How does a binder grip a surface where greasy side chains sit among charged ones? This site on YhbY, a ribosome assembly RNA-binding protein from Eubacteriales, combines a helix bearing leucines, asparagines and glutamates with a neighboring strand and a basic loop. Our binder is a 126-residue nanobody. The structures and binding effects described here, however plausible, are predictions rather than measurements.

The target sequence: MITTKQRAYLRGLGNALDPVAQIGKEGLTENALTGINLLLEARELVKIKVLKNCDEDTKTLANEIAARLGADIVQVIGYICILYKKSTRKDFKHIQLP

The starting nanobody: QVQLVESGGGSVQAGGSLRLSCAASGNISSDDVMGWFRQAPGKEREGVAALYVRNNLKYYADSVKGRFTVSLDNAKNTVYLQMNSLKPEDTALYYCAAWSIDRVTVRFPKFSPDYWGQGTQVTVSA

Here is the predicted structure of the unmutated complex.
Amino acid sequence: MITTKQRAYLRGLGNALDPVAQIGKEGLTENALTGINLLLEARELVKIKVLKNCDEDTKTLANEIAARLGADIVQVIGYICILYKKSTRKDFKHIQLP
Amino acid sequence: QVQLVESGGGSVQAGGSLRLSCAASGNISSDDVMGWFRQAPGKEREGVAALYVRNNLKYYADSVKGRFTVSLDNAKNTVYLQMNSLKPEDTALYYCAAWSIDRVTVRFPKFSPDYWGQGTQVTVSA
């Protein structure tokens, strides 16, 4: 679990990101969850957009994704959530946390 | 460069099973995703299944979930597609493909994989 200082650092990095995943009408399907897991492995820090046609609350979805993937919630604002998970990739240039 | 060679295609009656193999002739990176696409006559090529080499994380198209299984034998540099409960709708030319995890999106990427096999035909008769 990341610290408050680490979360603030990651939030600063995350503000500049474009969303790379969307969750829509069908909600958090297994395919969506697996796709987000692969994105976290590739990038460590991902921004997800929850579309208005999704019936689930964005904060609730973020908590579910984080719990199921072992990821940390960096930020939830409106329909946007940012998640972090340290990649297992060998020789990967990890995000350096304070 | 990686070359991919598919085998194991053939004809089978509905309800039957086939196992496709994809042998890679180069070094597969732990950061690679390997998978299977298919193209039926008159249809667009579609993703079927994929596997992330490093941690064996698997992805399946909804149309095959529960029936198909993708797997990797690292010692043989070979990816398999076990196809069970086959339906006539599964009839297609099946391609093995490989690409870097950096190109992954929530859906199968619209970009072409970095490497493609020549394809192996699967025909499922009613």

Numbering is sequential along each chain, rather than by an antibody scheme. Each substitution is made on the working design, the best so far.

## Arg54Glu

How does Arg54Glu, in CDR2, compare with the starting design? Its predicted binding falls far short. Arg54 rests against the target's Thr88, Arg89 and Lys90. Glutamate might seem a natural partner for that basic loop, yet the variant has no reliable placement on the target.

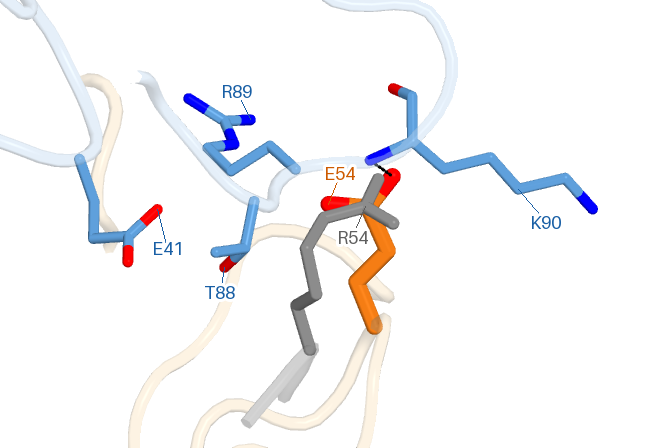
Arg54Glu beside target Glu41, Thr88, Arg89 and Lys90, with the old side chain gray, the new one orange and target residues blue. Throughout, dashed lines are the polar contacts of just the one model drawn; the text goes by what most predictions agree on, which may be fewer bonds.

## Val106Phe

What's the verdict on Val106Phe, in CDR3? Favorable: stronger predicted binding. Valine contacts only the target's Ala21, while phenylalanine also reaches Gln22, Ala32, Gly35, Ile36 and Leu39, apparently filling a hydrophobic hollow between strand and helix. Although binder Asp62 loses its hydrogen bond to target Asn31, this becomes the working design.

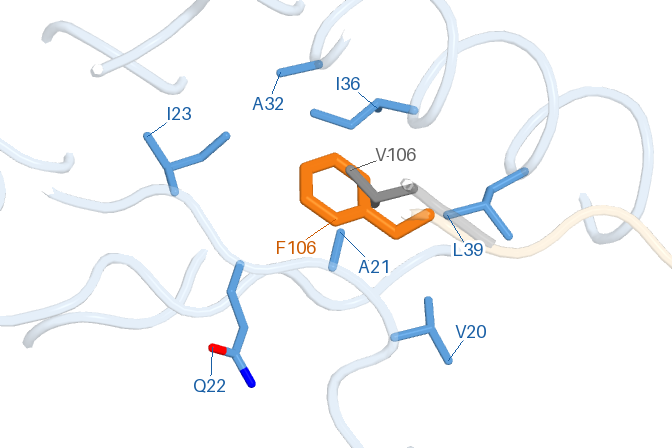
Val106Phe among target residues including Ala21, Gln22, Ala32, Ile36 and Leu39.

## Leu57Glu

With Leu57Glu, in CDR2, is binding tightened or loosened? Greatly loosened, the prediction says. Leucine lies against Thr34, Asn37 and Leu38 on the target helix. Glutamate offers just a hydrogen bond to Asn37, probably poor compensation for the lost nonpolar contact.

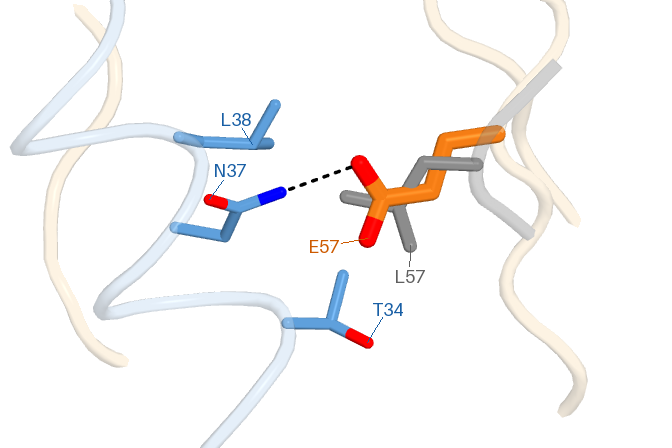
Leu57Glu beside target Thr34, Asn37 and Leu38.

## Phe106Ser

True or false: Phe106Ser would outperform the working design? False, it is predicted to underperform. Serine only grazes the target's Val20 and Ala21, giving up the ring's broad contact. A new backbone hydrogen bond between binder Val104 and target Arg43 seems not to cover the loss.

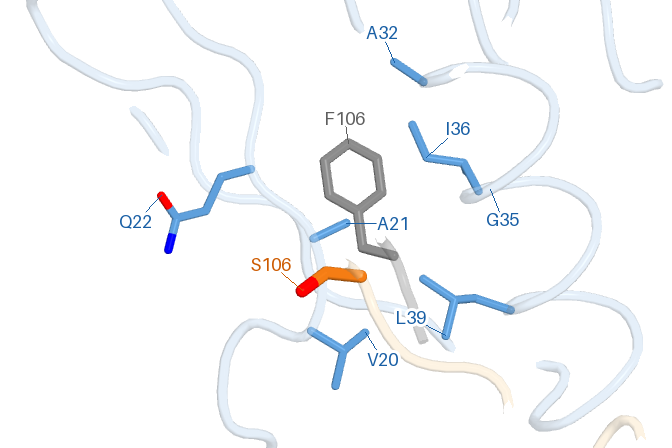
Phe106Ser among target residues including Val20, Ala21, Ile36 and Leu39.

## Asp32Tyr

How does Asp32Tyr, in CDR1, compare in affinity? It is predicted to outperform the working design, and is carried forward. Neither residue touches the target consistently, but binder Asp62 regains its hydrogen bond to target Asn31, and binder Val104 now meets target Leu39. The benefit may be indirect, perhaps through loop shape.

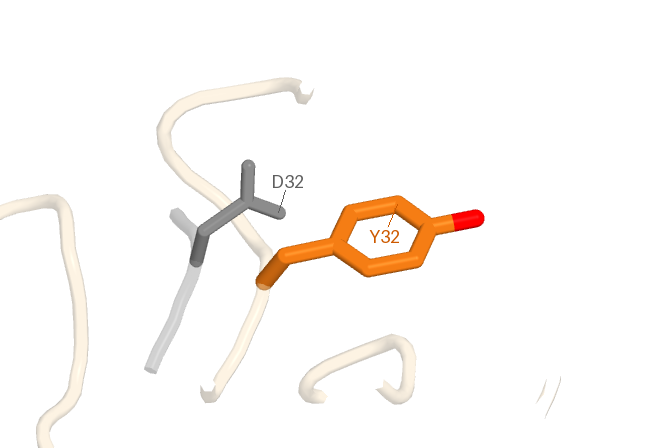
Asp32Tyr, with no target residue close enough to draw.

## Leu57Phe

What's the verdict on Leu57Phe? Unfavorable: weaker predicted binding, so leucine stays. Phenylalanine keeps contact with the target's Asn37 and Leu38 but loses Thr34. Hydrophobicity alone seems insufficient here, and a broad, rigid ring may sit awkwardly on the helix.

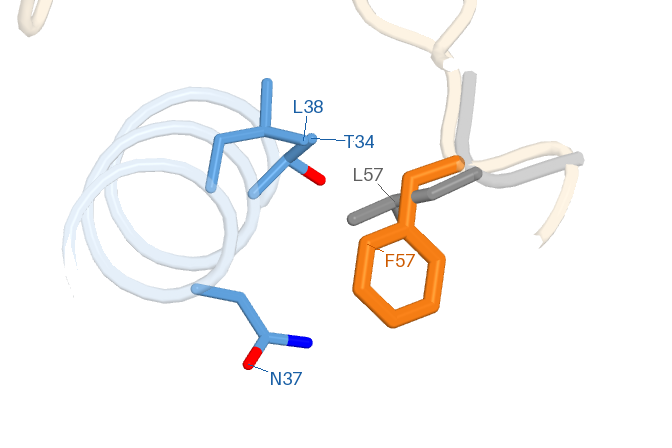
Leu57Phe beside target Thr34, Asn37 and Leu38.

## Arg54Asp

Does Arg54Asp tighten or loosen binding? It is predicted to loosen it sharply. In the working design, arginine leans on the target's Thr88 and Arg89. With the short, acidic aspartate, as with glutamate, no dependable bound arrangement emerges.

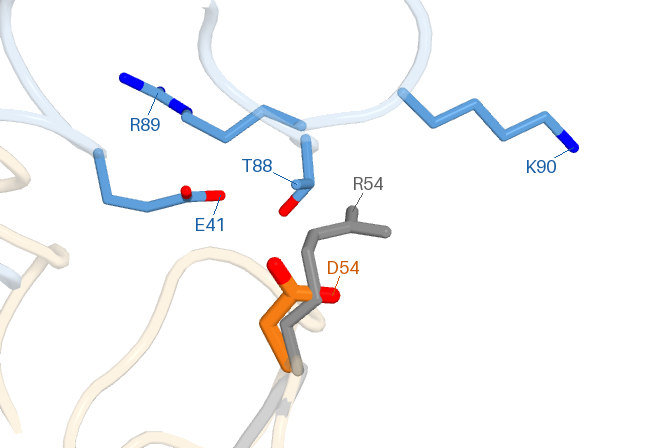
Arg54Asp laid onto the earlier design's pose, near target Glu41, Thr88, Arg89 and Lys90.

## Arg54Tyr

True or false: Arg54Tyr would beat the working design? False, it is expected to bind far more weakly. Tyrosine is large and can hydrogen bond, yet putting it in place of the arginine against target Thr88 and Arg89 leaves the complex uncertain. Negative charge thus cannot be the whole problem here.

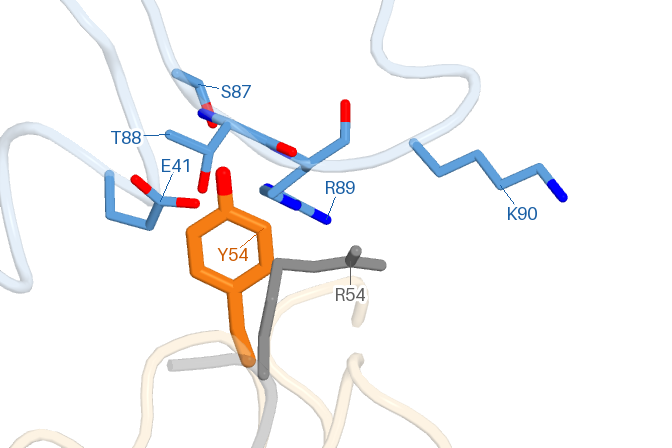
Arg54Tyr laid onto the earlier design's pose, near target Glu41 and Ser87 through Lys90.

## Leu57Ile

How does Leu57Ile compare with the working design? It matches it closely in predicted affinity, and leucine is retained. Isoleucine loses the target's Thr34 and Asn37 but keeps Leu38. Taken with glutamate and phenylalanine, this suggests that what matters is a medium-sized aliphatic side chain against Leu38.

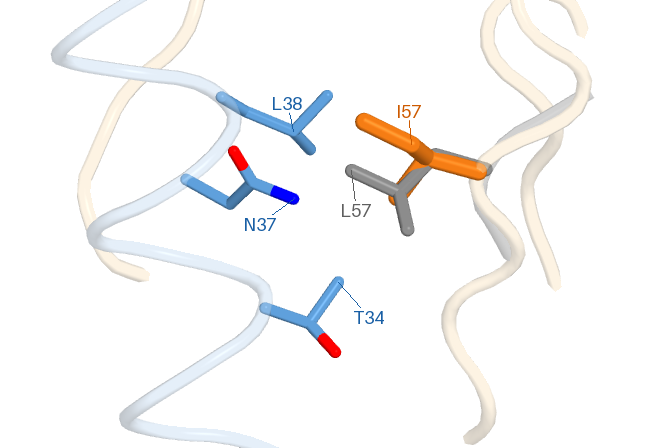
Leu57Ile beside target Thr34, Asn37 and Leu38.

## Tyr52His

What's the verdict on Tyr52His, in CDR2? Unfavorable: much weaker predicted binding. Tyrosine sits against the target's Leu38 and Glu41, while the histidine variant cannot be placed with confidence. Its smaller, more polar ring may be unable to span that stretch of helix.

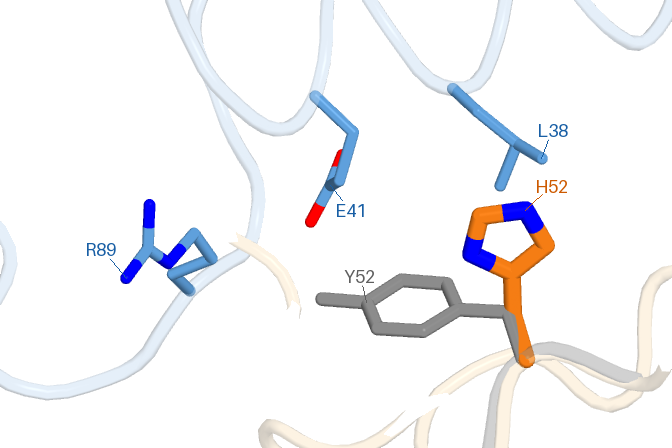
Tyr52His laid onto the earlier design's pose, near target Leu38, Glu41 and Arg89.

## Phe106Ile

With Phe106Ile, is binding tightened or loosened? Loosened, by the look of the prediction. Of the ring's target partners, isoleucine keeps only Ala21 and Ala32, though binder Ile101 gains contact with target Glu41. Like valine and serine, isoleucine seems too short to fill the hollow.

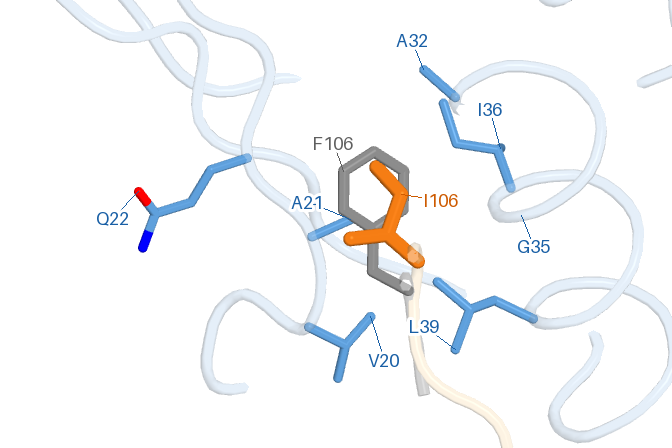
Phe106Ile among target residues including Ala21, Ala32, Ile36 and Leu39.

## Tyr59Lys

True or false: Tyr59Lys, in CDR2, would improve binding? False, it is predicted to underperform by a wide margin. Tyrosine covers the target's Thr34 and Leu38, and with lysine no convincing complex appears. A flexible, charged chain probably cannot replace that flat surface.

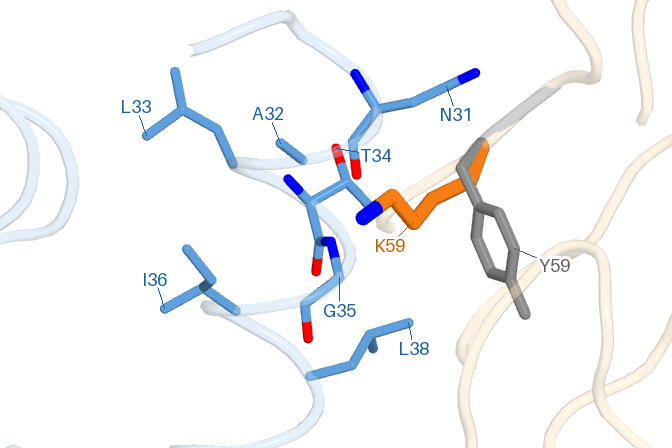
Tyr59Lys laid onto the earlier design's pose, near target residues including Asn31, Thr34 and Leu38.

## Arg54Leu

How does Arg54Leu measure up? Its predicted affinity falls far below the working design's. Arginine's contacts with target Thr88 and Arg89 give way to an unresolved placement. Acidic, aromatic and aliphatic replacements all lose, suggesting a need for arginine's reach or its charged tip, though the contacts don't reveal why.

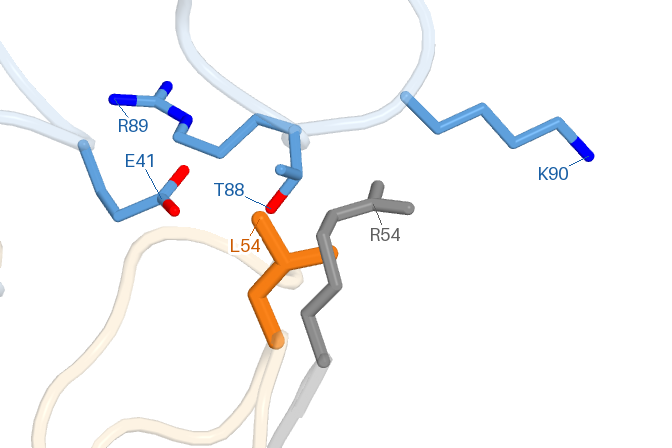
Arg54Leu beside target Glu41, Thr88, Arg89 and Lys90.

## Val33Ile

What's the verdict on Val33Ile, in CDR1? Favorable: stronger predicted binding, and a new working design. Valine makes no lasting target contact, whereas isoleucine just brushes Leu38. Binder Ile101 gains contact with target Glu41, while binder Asp62 loses its hydrogen bond to target Asn31. The extra carbon may snug up nearby packing, since so light a touch hardly explains the gain.

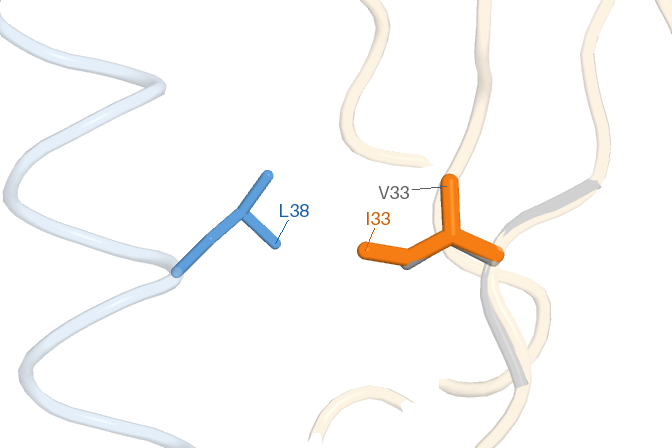
Val33Ile beside target Leu38.

## Ser112Pro

Does Ser112Pro, in CDR3, tighten or loosen binding? As modelled, it loosens it severely. Serine has no regular partner on the target, and the proline variant has no trustworthy bound structure. Proline restricts the backbone and removes an amide hydrogen, so it may distort the loop.

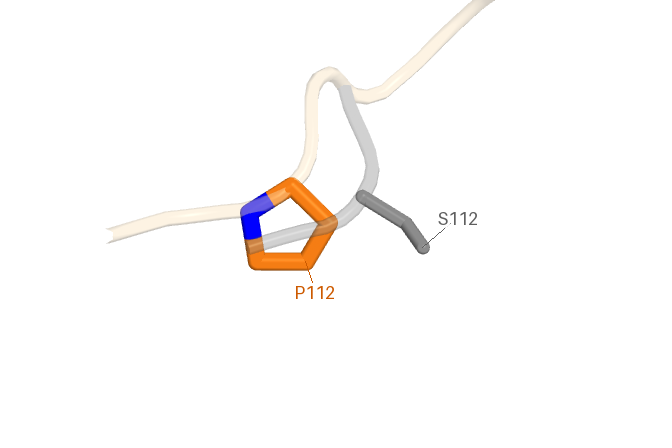
Ser112Pro laid onto the earlier design's pose, with no target residue close enough to draw.

## Pro109Leu

True or false: Pro109Leu, also in CDR3, would outperform the working design? False, its predicted binding is weaker, and proline stays. Neither residue steadily touches the target, but contacts shift elsewhere. Binder Tyr59 trades target Leu38 for Asn31, and binder Ile101 loses target Ala42, while binder Leu57 and Phe108 pick up target Thr34 and Leu38, respectively. Proline may hold the loop in a useful shape.

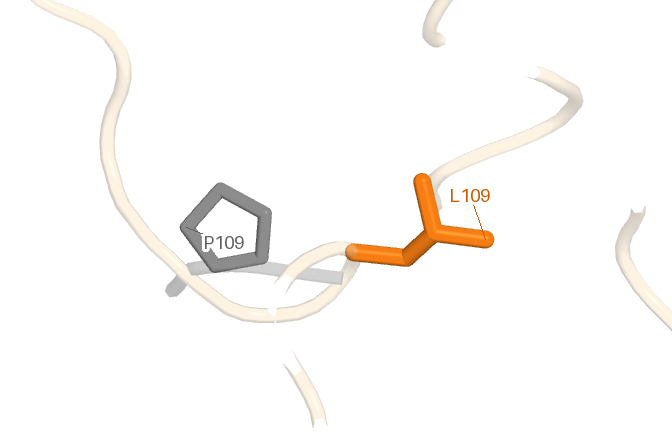
Pro109Leu, with the old binder laid onto the new pose and no target residue close enough to draw.

## What this target wants

The best design overall carries Asp32Tyr, Val33Ile and Val106Phe. It has a confidently modelled interface and is predicted to bind far better than the start.

Its sequence: QVQLVESGGGSVQAGGSLRLSCAASGNISSDYIMGWFRQAPGKEREGVAALYVRNNLKYYADSVKGRFTVSLDNAKNTVYLQMNSLKPEDTALYYCAAWSIDRVTFRFPKFSPDYWGQGTQVTVSA

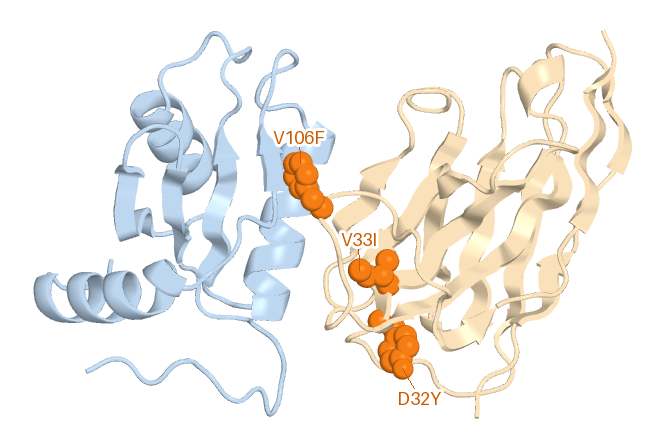
The whole final complex, with the target pale blue, the binder pale orange and the substituted side chains as orange spheres.

The predictions favor a large aromatic at binder position 106, lodged between the target's strand and helix. They also favor surrounding target Leu38 with nonpolar surface: tyrosines at binder positions 52 and 59, leucine or isoleucine at 57, and isoleucine at 33, with Val104 alongside.

Polar contacts flank this core. Binder Tyr52 hydrogen bonds to target Glu41, and binder Tyr60 makes a backbone hydrogen bond to target Asn31. Target Arg89 forms salt bridges with binder Asp31 and Asp102 and touches binder Ile101, though these positions go untested. It also meets binder Arg54, which is strongly preferred over every replacement tried.

Away from direct contact, the predictions favor Tyr32, Pro109 and Ser112 in the binder, possibly for loop shape. They argue against smaller side chains at 52 or 106, glutamate or phenylalanine at 57, lysine at 59, proline at 112, and placing an acid at 54 simply because the target's nearby loop is basic.